# Designing a nanobody against RecX

The starting design is a 116-residue nanobody lying across a mostly helical surface of the bacterial regulatory protein RecX, with all three CDR loops in contact. The structures here are models, so every effect on binding is computed rather than measured.

Target sequence: MENDAYKELSKQYSRRFGKIAVDKRFIMTEELKVAMAEQIEDDISNKPHRLIGQILLEKGWMTDEQIEIVLRELHNVDD

Starting nanobody: QVQLVESGGGLVQPGGRLRLSCAASGFSHRIIMMQWYRQSPGTERELVAAILAADKLADYGDSVKGRFTISRDNAKTTVYLEMNSLKPEDTATYYCSADTVTGTYWGRGTQVTVSS

Folding the sequences together gives this model.
Amino acid sequence: MENDAYKELSKQYSRRFGKIAVDKRFIMTEELKVAMAEQIEDDISNKPHRLIGQILLEKGWMTDEQIEIVLRELHNVDD
Amino acid sequence: QVQLVESGGGLVQPGGRLRLSCAASGFSHRIIMMQWYRQSPGTERELVAAILAADKLADYGDSVKGRFTISRDNAKTTVYLEMNSLKPEDTATYYCSADTVTGTYWGRGTQVTVSS
């Protein structure tokens, strides 16, 4: 399997993003599991890597606004 | 409009140093991760370094580990690549990229040439 620092960082990000999204009740734990499994399957199949928020948005399980709320908390920035 | 502008490339002798910069502007979605890639003629584009915007956690391609450092400016959406102990095999066009929830954006690249 190709070593990819990008994919490793993305995996760490996905866990943190997912925890916040579930805590805010934007998604259920099962939806997070499905999205993370798809991310892993894409990588194994040499498909373009998608970040977790992109998968959730494409599935219609989170909206742009919900994703931004989670990202704002992750970044801990008062923009 | 979304823009990534690389700068800092040039000609340097083996063992030399360069610092690349990439300034991001015009983004409507929060940047999640920024990266440096490089490509030499006849090769595939290769990841050099990546950094998460939220944590500043970074990782590197094996061939540059210990010699290159990626960093961010806290006040701006600017990413840097500090390149030390440069070798002829580091010669390439270096590209900055940034990910948002909606897609990946690329700069035009800056040339780095390491030659005697």

Numbering is sequential along each chain, with no antibody scheme. The binder's Met33, Gln35, Leu47 and Asp99 gather around target Tyr6, while CDR2 covers target Leu9. Binder Ile32 sits among target Tyr13, Leu51 and Leu71, and binder Arg30 and Asp55 form salt bridges with target Glu68 and Arg16, respectively. Each round changes the best nanobody so far, called the template.

1. What does I51F do in CDR2, where the isoleucine only grazes target Leu9? Predicted binding is essentially unchanged, and the template stays. Phenylalanine also just brushes that leucine, so its extra bulk apparently adds little to the interface.

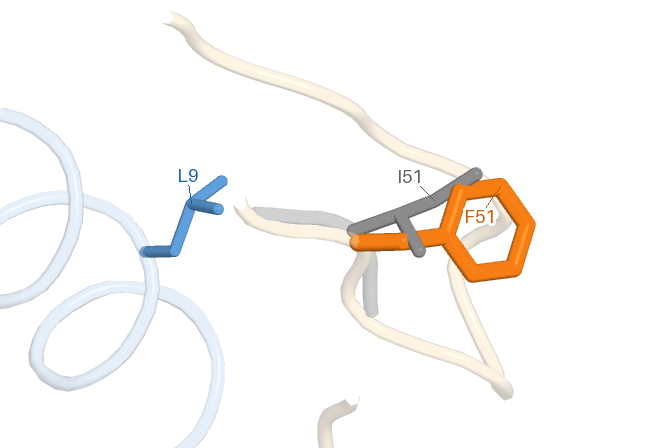
I51F beside target Leu9, with the old side chain gray, the new one orange and the target blue. Each close-up shows one of several predicted models, with close polar atoms joined by dashes; some don't hold up in repeat predictions, and the text doesn't count them.

2. In CDR3, Asp99 hydrogen-bonds to target Tyr6 and rests against that ring and target Leu51; what follows from D99S? Predicted affinity falls, and aspartate is kept. Serine loses the hydrogen bond and scarcely meets either residue, probably because it is too short.

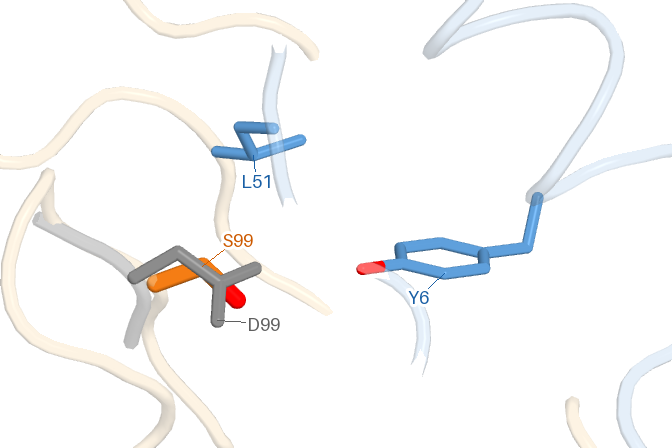
D99S with target Tyr6 and Leu51.

3. How about I32N/A50P, when Ile32 in CDR1 nestles among target Tyr13, Leu51 and Leu71, and Ala50 in CDR2 hardly reaches target Leu9? The pair comes out behind in the prediction. Asn32 keeps those neighbors and hydrogen-bonds to the tyrosine, and Pro50 meets target Ala5, Tyr6 and Leu9, but CDR3 loses contact with target Leu51 and Gly53. Burying an amide between leucines may be costly, or proline may distort the backbone.

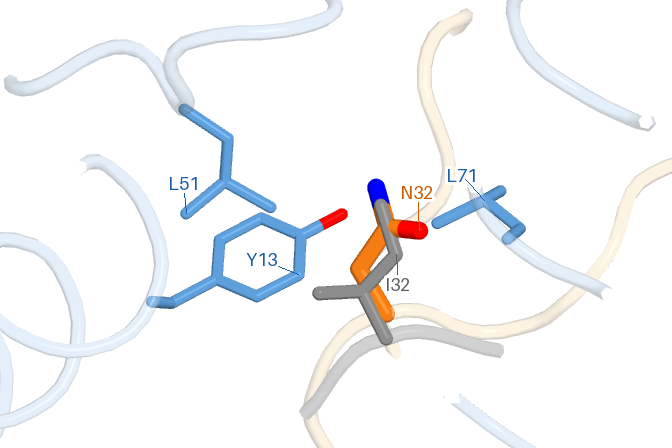
I32N among target Tyr13, Leu51 and Leu71.

4. What would you expect of R30K/M33A/L52I/L57E? Binder Arg30 lies along target Glu68, Leu71, Arg72 and His75, while Met33, Leu52 and Leu57 surround target Leu9. Predicted binding is greatly reduced, and the complex cannot be modeled reliably. Stripping nonpolar cover from that leucine is a plausible cause, though no single change can be blamed.

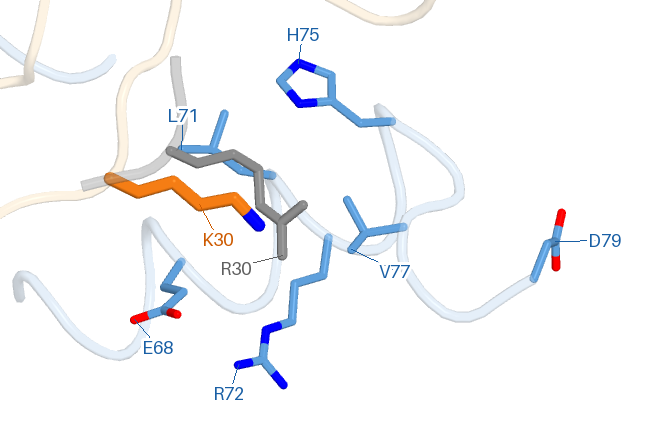
R30K with target Glu68, Leu71, Arg72, His75, Val77 and Asp79.

5. Neither Lys56 in CDR2 nor Thr100 in CDR3 touches the target steadily, so what comes of K56R/T100I? Predicted affinity rises, and this becomes the template. The new side chains make no steady contact either. Elsewhere, binder His29 gains a hydrogen bond to target Asp64, and binder Arg30 trades its salt bridge with target Glu68 for a backbone hydrogen bond. The benefit may be indirect, through loop shape, and cannot be assigned to either change.

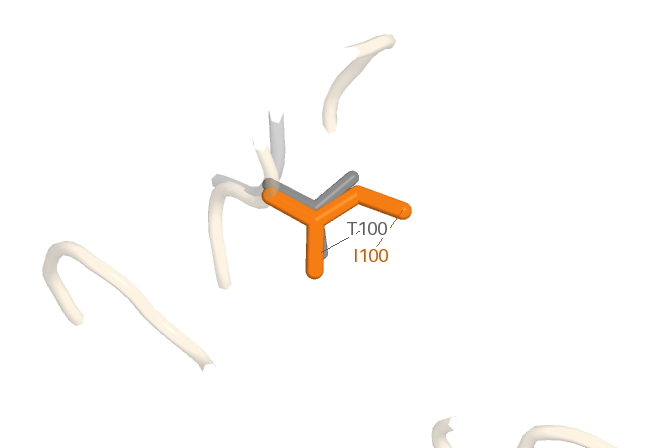
T100I, with no target residue near enough to draw.

6. With binder His29 hydrogen-bonded to target Asp64 and leaning on target Glu68, how does H29F fare? It is predicted to diminish binding sharply and is dropped. No dependable pose emerges. Phenylalanine cannot supply histidine's hydrogen bond, and in this template it seems to find nothing in exchange.

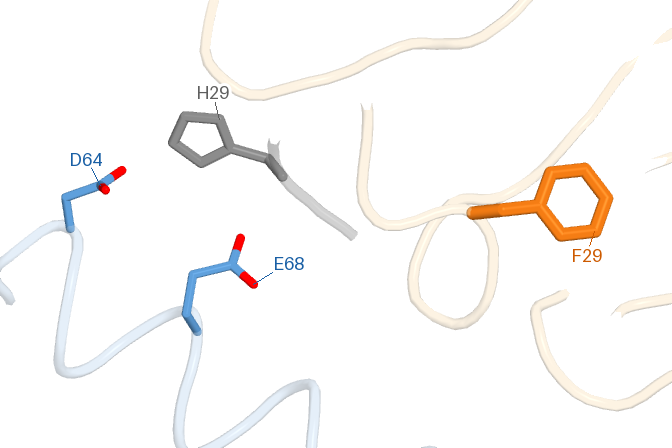
H29F laid onto the earlier design's pose, near target Asp64 and Glu68.

7. Where does H29Y/M33K/A50W/V101N lead? His29 bonds to target Asp64, Met33 covers target Tyr6, Leu9 and Ser10, Ala50 skims that same leucine, and Val101 meets target Gly53 and Ile67. The variant is expected to be a far weaker binder, and its placement is uncertain. A charge in methionine's largely nonpolar site, or crowding by tryptophan, could contribute.

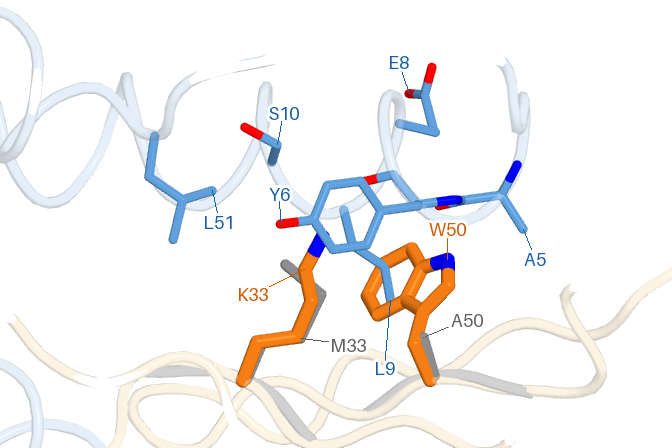
M33K and A50W laid onto the earlier design's pose, with target residues including Tyr6, Leu9 and Ser10.

8. And R30S/I32V/Q35R/T102D? Arg30 and Ile32 share target Leu71, Gln35 rests on target Tyr6, and Thr102 grazes target Leu57. Predicted affinity falls steeply. Ser30 adds a hydrogen bond to target Glu68, Val32 and Arg35 keep their predecessors' partners, and Asp102 finds no steady one. Binder Asp99, however, loses its bond to target Tyr6 and its packing against target Leu51, suggesting that the new charges unsettle CDR3.

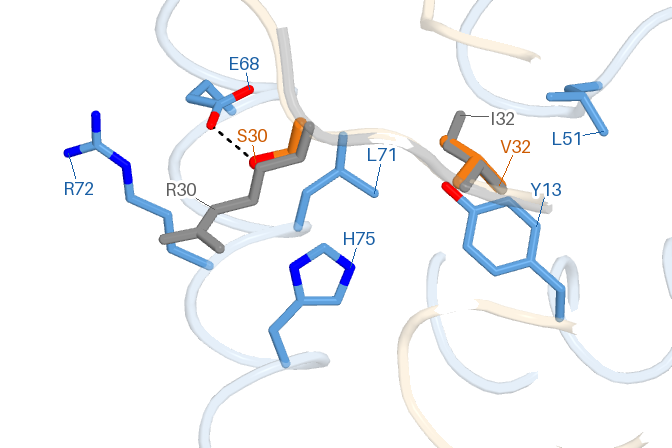
R30S and I32V with target residues including Tyr13, Leu51, Glu68 and Leu71.

9. Binder Asp55 pairs with target Arg16 and makes a backbone hydrogen bond to the like-charged target Asp78; what does D55S do? Predicted binding is about the same, so the template stands. Serine simply rests against that aspartate. Losing an attraction and relieving a repulsion may roughly cancel.

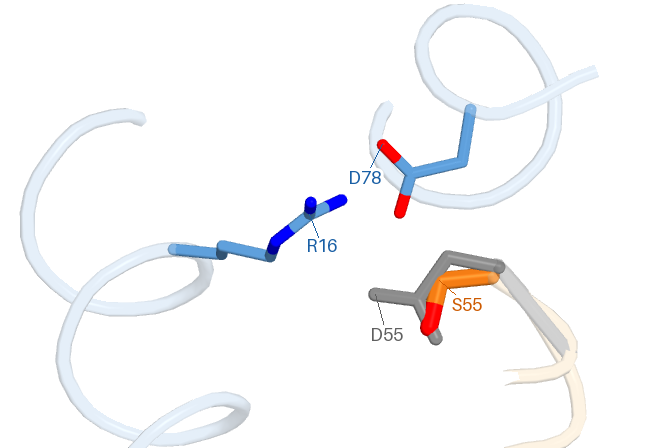
D55S with target Arg16 and Asp78.

10. What happens with M33E/Q35V/A54N/D59I? Met33 and Gln35 share target Tyr6, Ala54 sits against target Leu74 and His75, and Asp59 meets target Ala5 and Leu9. This design comes out far behind in the prediction, with no trustworthy pose to inspect. A charge at position 33 is again a suspect, but any of the other changes could matter.

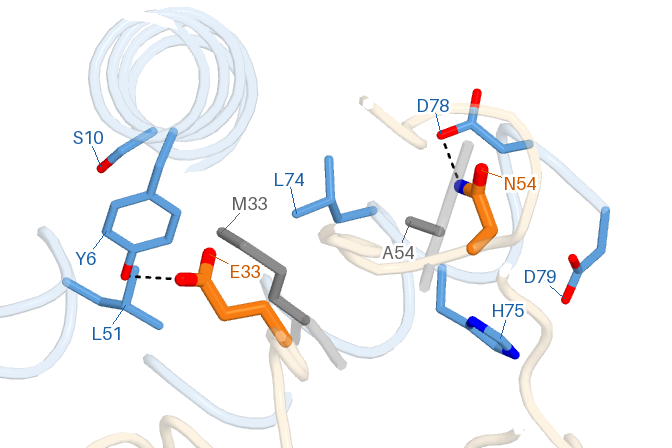
M33E and A54N with target residues including Tyr6, Ser10, Leu74 and His75.

11. What if Q35F/V101M enlarges both Gln35, on target Tyr6, and Val101, on target Gly53 and Ile67? Predicted binding is strongly reduced. Both positions keep their partners, and Met101 also reaches target Leu57, yet CDR1 loses its hydrogen bonds to target Asp64 and Glu68, and binder Asp99 slips off target Leu51. The added bulk may nudge the whole nanobody out of position.

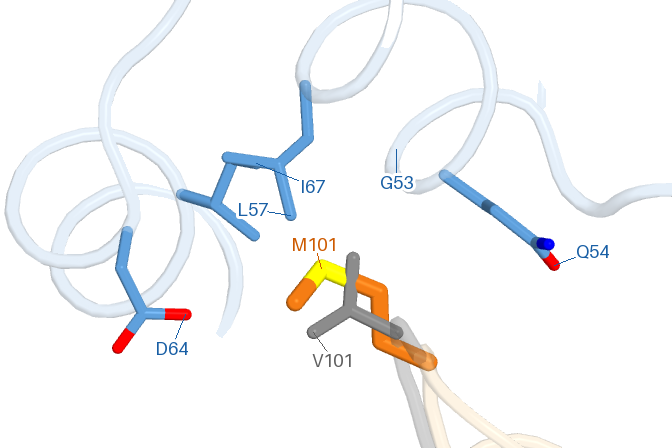
V101M with target Gly53, Gln54, Leu57, Asp64 and Ile67.

12. How does H29F/D55S/D99T/T102I turn out? His29, Asp55 and Asp99 make polar links to target Asp64, Arg16 and Tyr6, respectively, and Thr102 lightly touches target Leu57. The combination is predicted to boost binding and becomes the template. Those polar links go, but Phe29 now lies against target Glu68, Arg72 and His75, and both it and binder Ile31 form backbone hydrogen bonds with that histidine. Thr99 holds target Leu51, Ile102 meets target Gln54, and binder Arg30 regains its salt bridge. Since H29F alone sharply lowers predicted affinity and D55S alone is neutral, the accompanying changes probably let CDR1 settle differently.

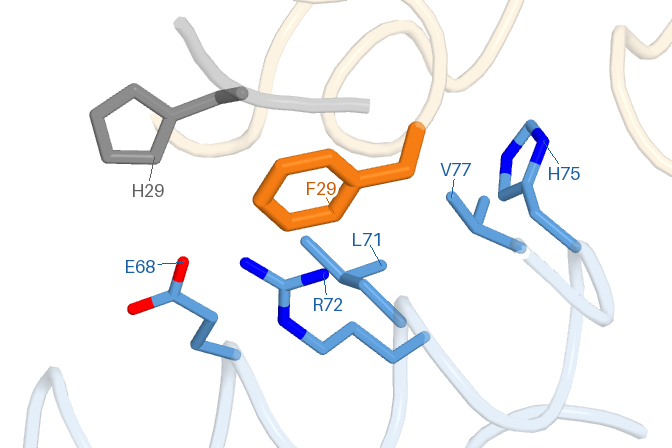
H29F with the earlier binder laid onto the variant's pose, near target Glu68, Leu71, Arg72, His75 and Val77.

13. In CDR2, Ala53 just brushes target His75; what is the effect of A53V? Predicted binding is improved, and valine is carried forward, although it has no steady target contact. Binder Leu57 gains target Leu9 and framework Lys76 gains target His75, while CDR1's backbone bonds to that histidine disappear and binder Ala54 leaves target Leu74. Valine may act by reshaping its loop, but the contacts do not settle why.

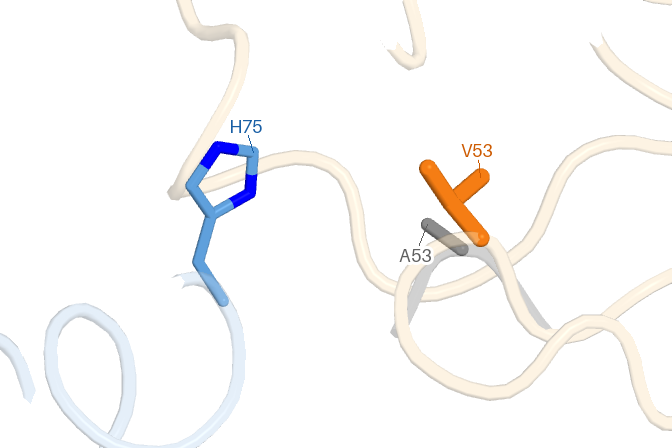
A53V near target His75.

14. What do the nonpolar swaps M33I/L57I/I100V/I102L bring? Binder Met33 and Leu57 both cover target Leu9, Ile100 grazes target Leu51, and Ile102 rests on target Gln54. The result is expected to be a weaker binder and is set aside. Leu102 adds target Leu57, but Ile33 keeps only target Tyr6 and Ile57 only target Gln12. The template's salt bridges from binder Arg56 and Arg72 to target Asp79 also vanish. Side chains that branch near the backbone may lack the reach to cover target Leu9.

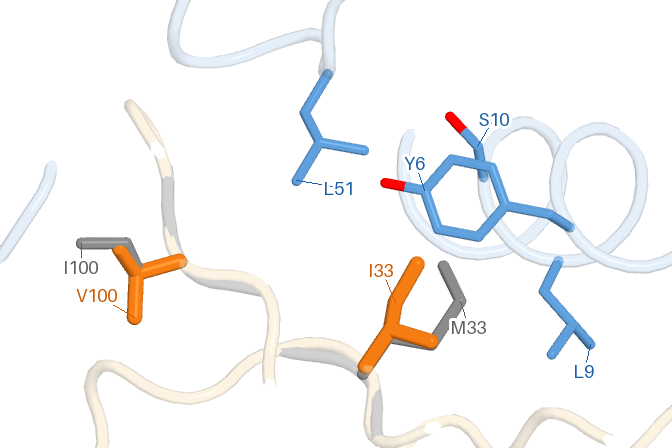
M33I and I100V with target Tyr6, Leu9, Ser10 and Leu51.

15. What about F29Y/I51K/L52I/V101L? Phe29 lies along target Glu68, Leu71, Arg72 and His75, Ile51 skims target Leu9, Leu52 covers target Leu9 and Tyr13, and Val101 touches target Gly53. Predicted affinity falls a long way. Tyr29 leaves its site and merely grazes target Asp64, and Leu101 shifts to target Leu57 and Ile67, while positions 51 and 52 keep their neighbors. The added hydroxyl may fit poorly, or lysine may disturb the nanobody's core.

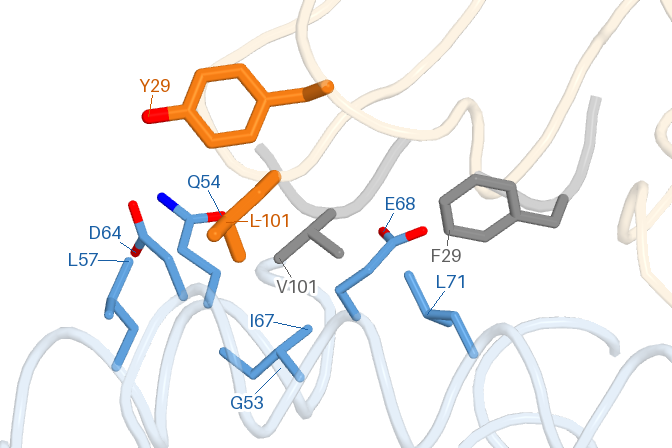
V101L and F29Y with target residues including Gly53, Leu57, Asp64, Ile67 and Glu68.

16. Binder Ser55 now rests on target Asp78, and binder Leu57 on target Leu9 and Gln12; how does S55N/L57A compare? It comes out about level in the prediction, and the template is retained. Ala57 hardly reaches its former partners, but Asn55 hydrogen-bonds to target Gln12 and touches target Arg16, and binder Leu52 also picks up that glutamine. The gains plausibly offset the lost packing.

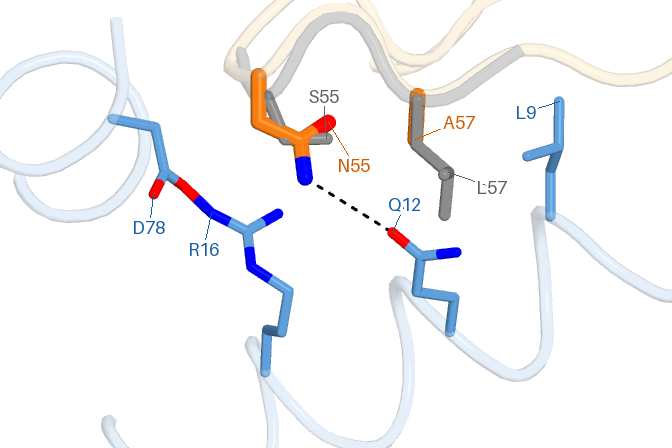
S55N and L57A with target Leu9, Gln12, Arg16 and Asp78.

The best design is the template from round 13, carrying H29F/A53V/D55S/K56R/D99T/T100I/T102I. Its interface is modeled with confidence, and it is expected to be a far stronger binder than the start.

Final nanobody: QVQLVESGGGLVQPGGRLRLSCAASGFSFRIIMMQWYRQSPGTERELVAAILVASRLADYGDSVKGRFTISRDNAKTTVYLEMNSLKPEDTATYYCSATIVIGTYWGRGTQVTVSS

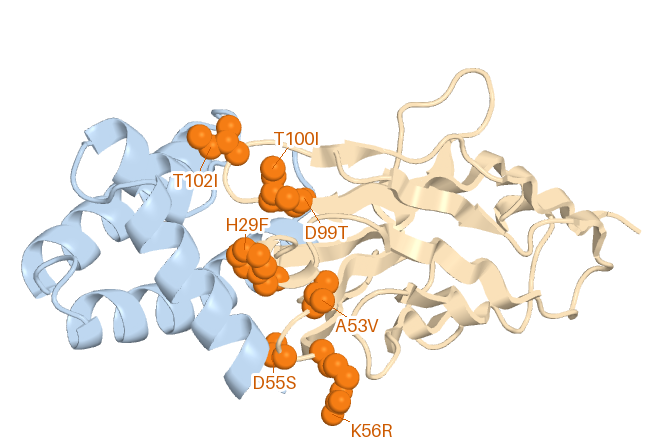
The final complex, with the target pale blue, the binder pale orange and side chains that differ from the start as orange spheres.

So what does RecX want from a binder? The predictions favor nonpolar cover for target Tyr6, Leu9, Tyr13, Leu51 and Leu71, supplied largely by the binder's Ile32, flexible Met33, Leu47 and Leu52, with Gln35 alongside. They favor phenylalanine at binder position 29, against the helix bearing target His75, though that benefit appears only in company with Ser55, Thr99 and Ile102. At the rim, binder Arg30 pairs with target Glu68, and binder Arg56 and Arg72 with target Asp79. Valine at 53 helps without steady contact, while positions 55 and 57 allow some variation.

The predictions lean against shortening or charging binder Met33, making Ile32 polar, or replacing Gln35 or Val101, although each warning rests on changes made in groups. They also caution against judging a change by its own contacts, since local gains here often come with losses elsewhere.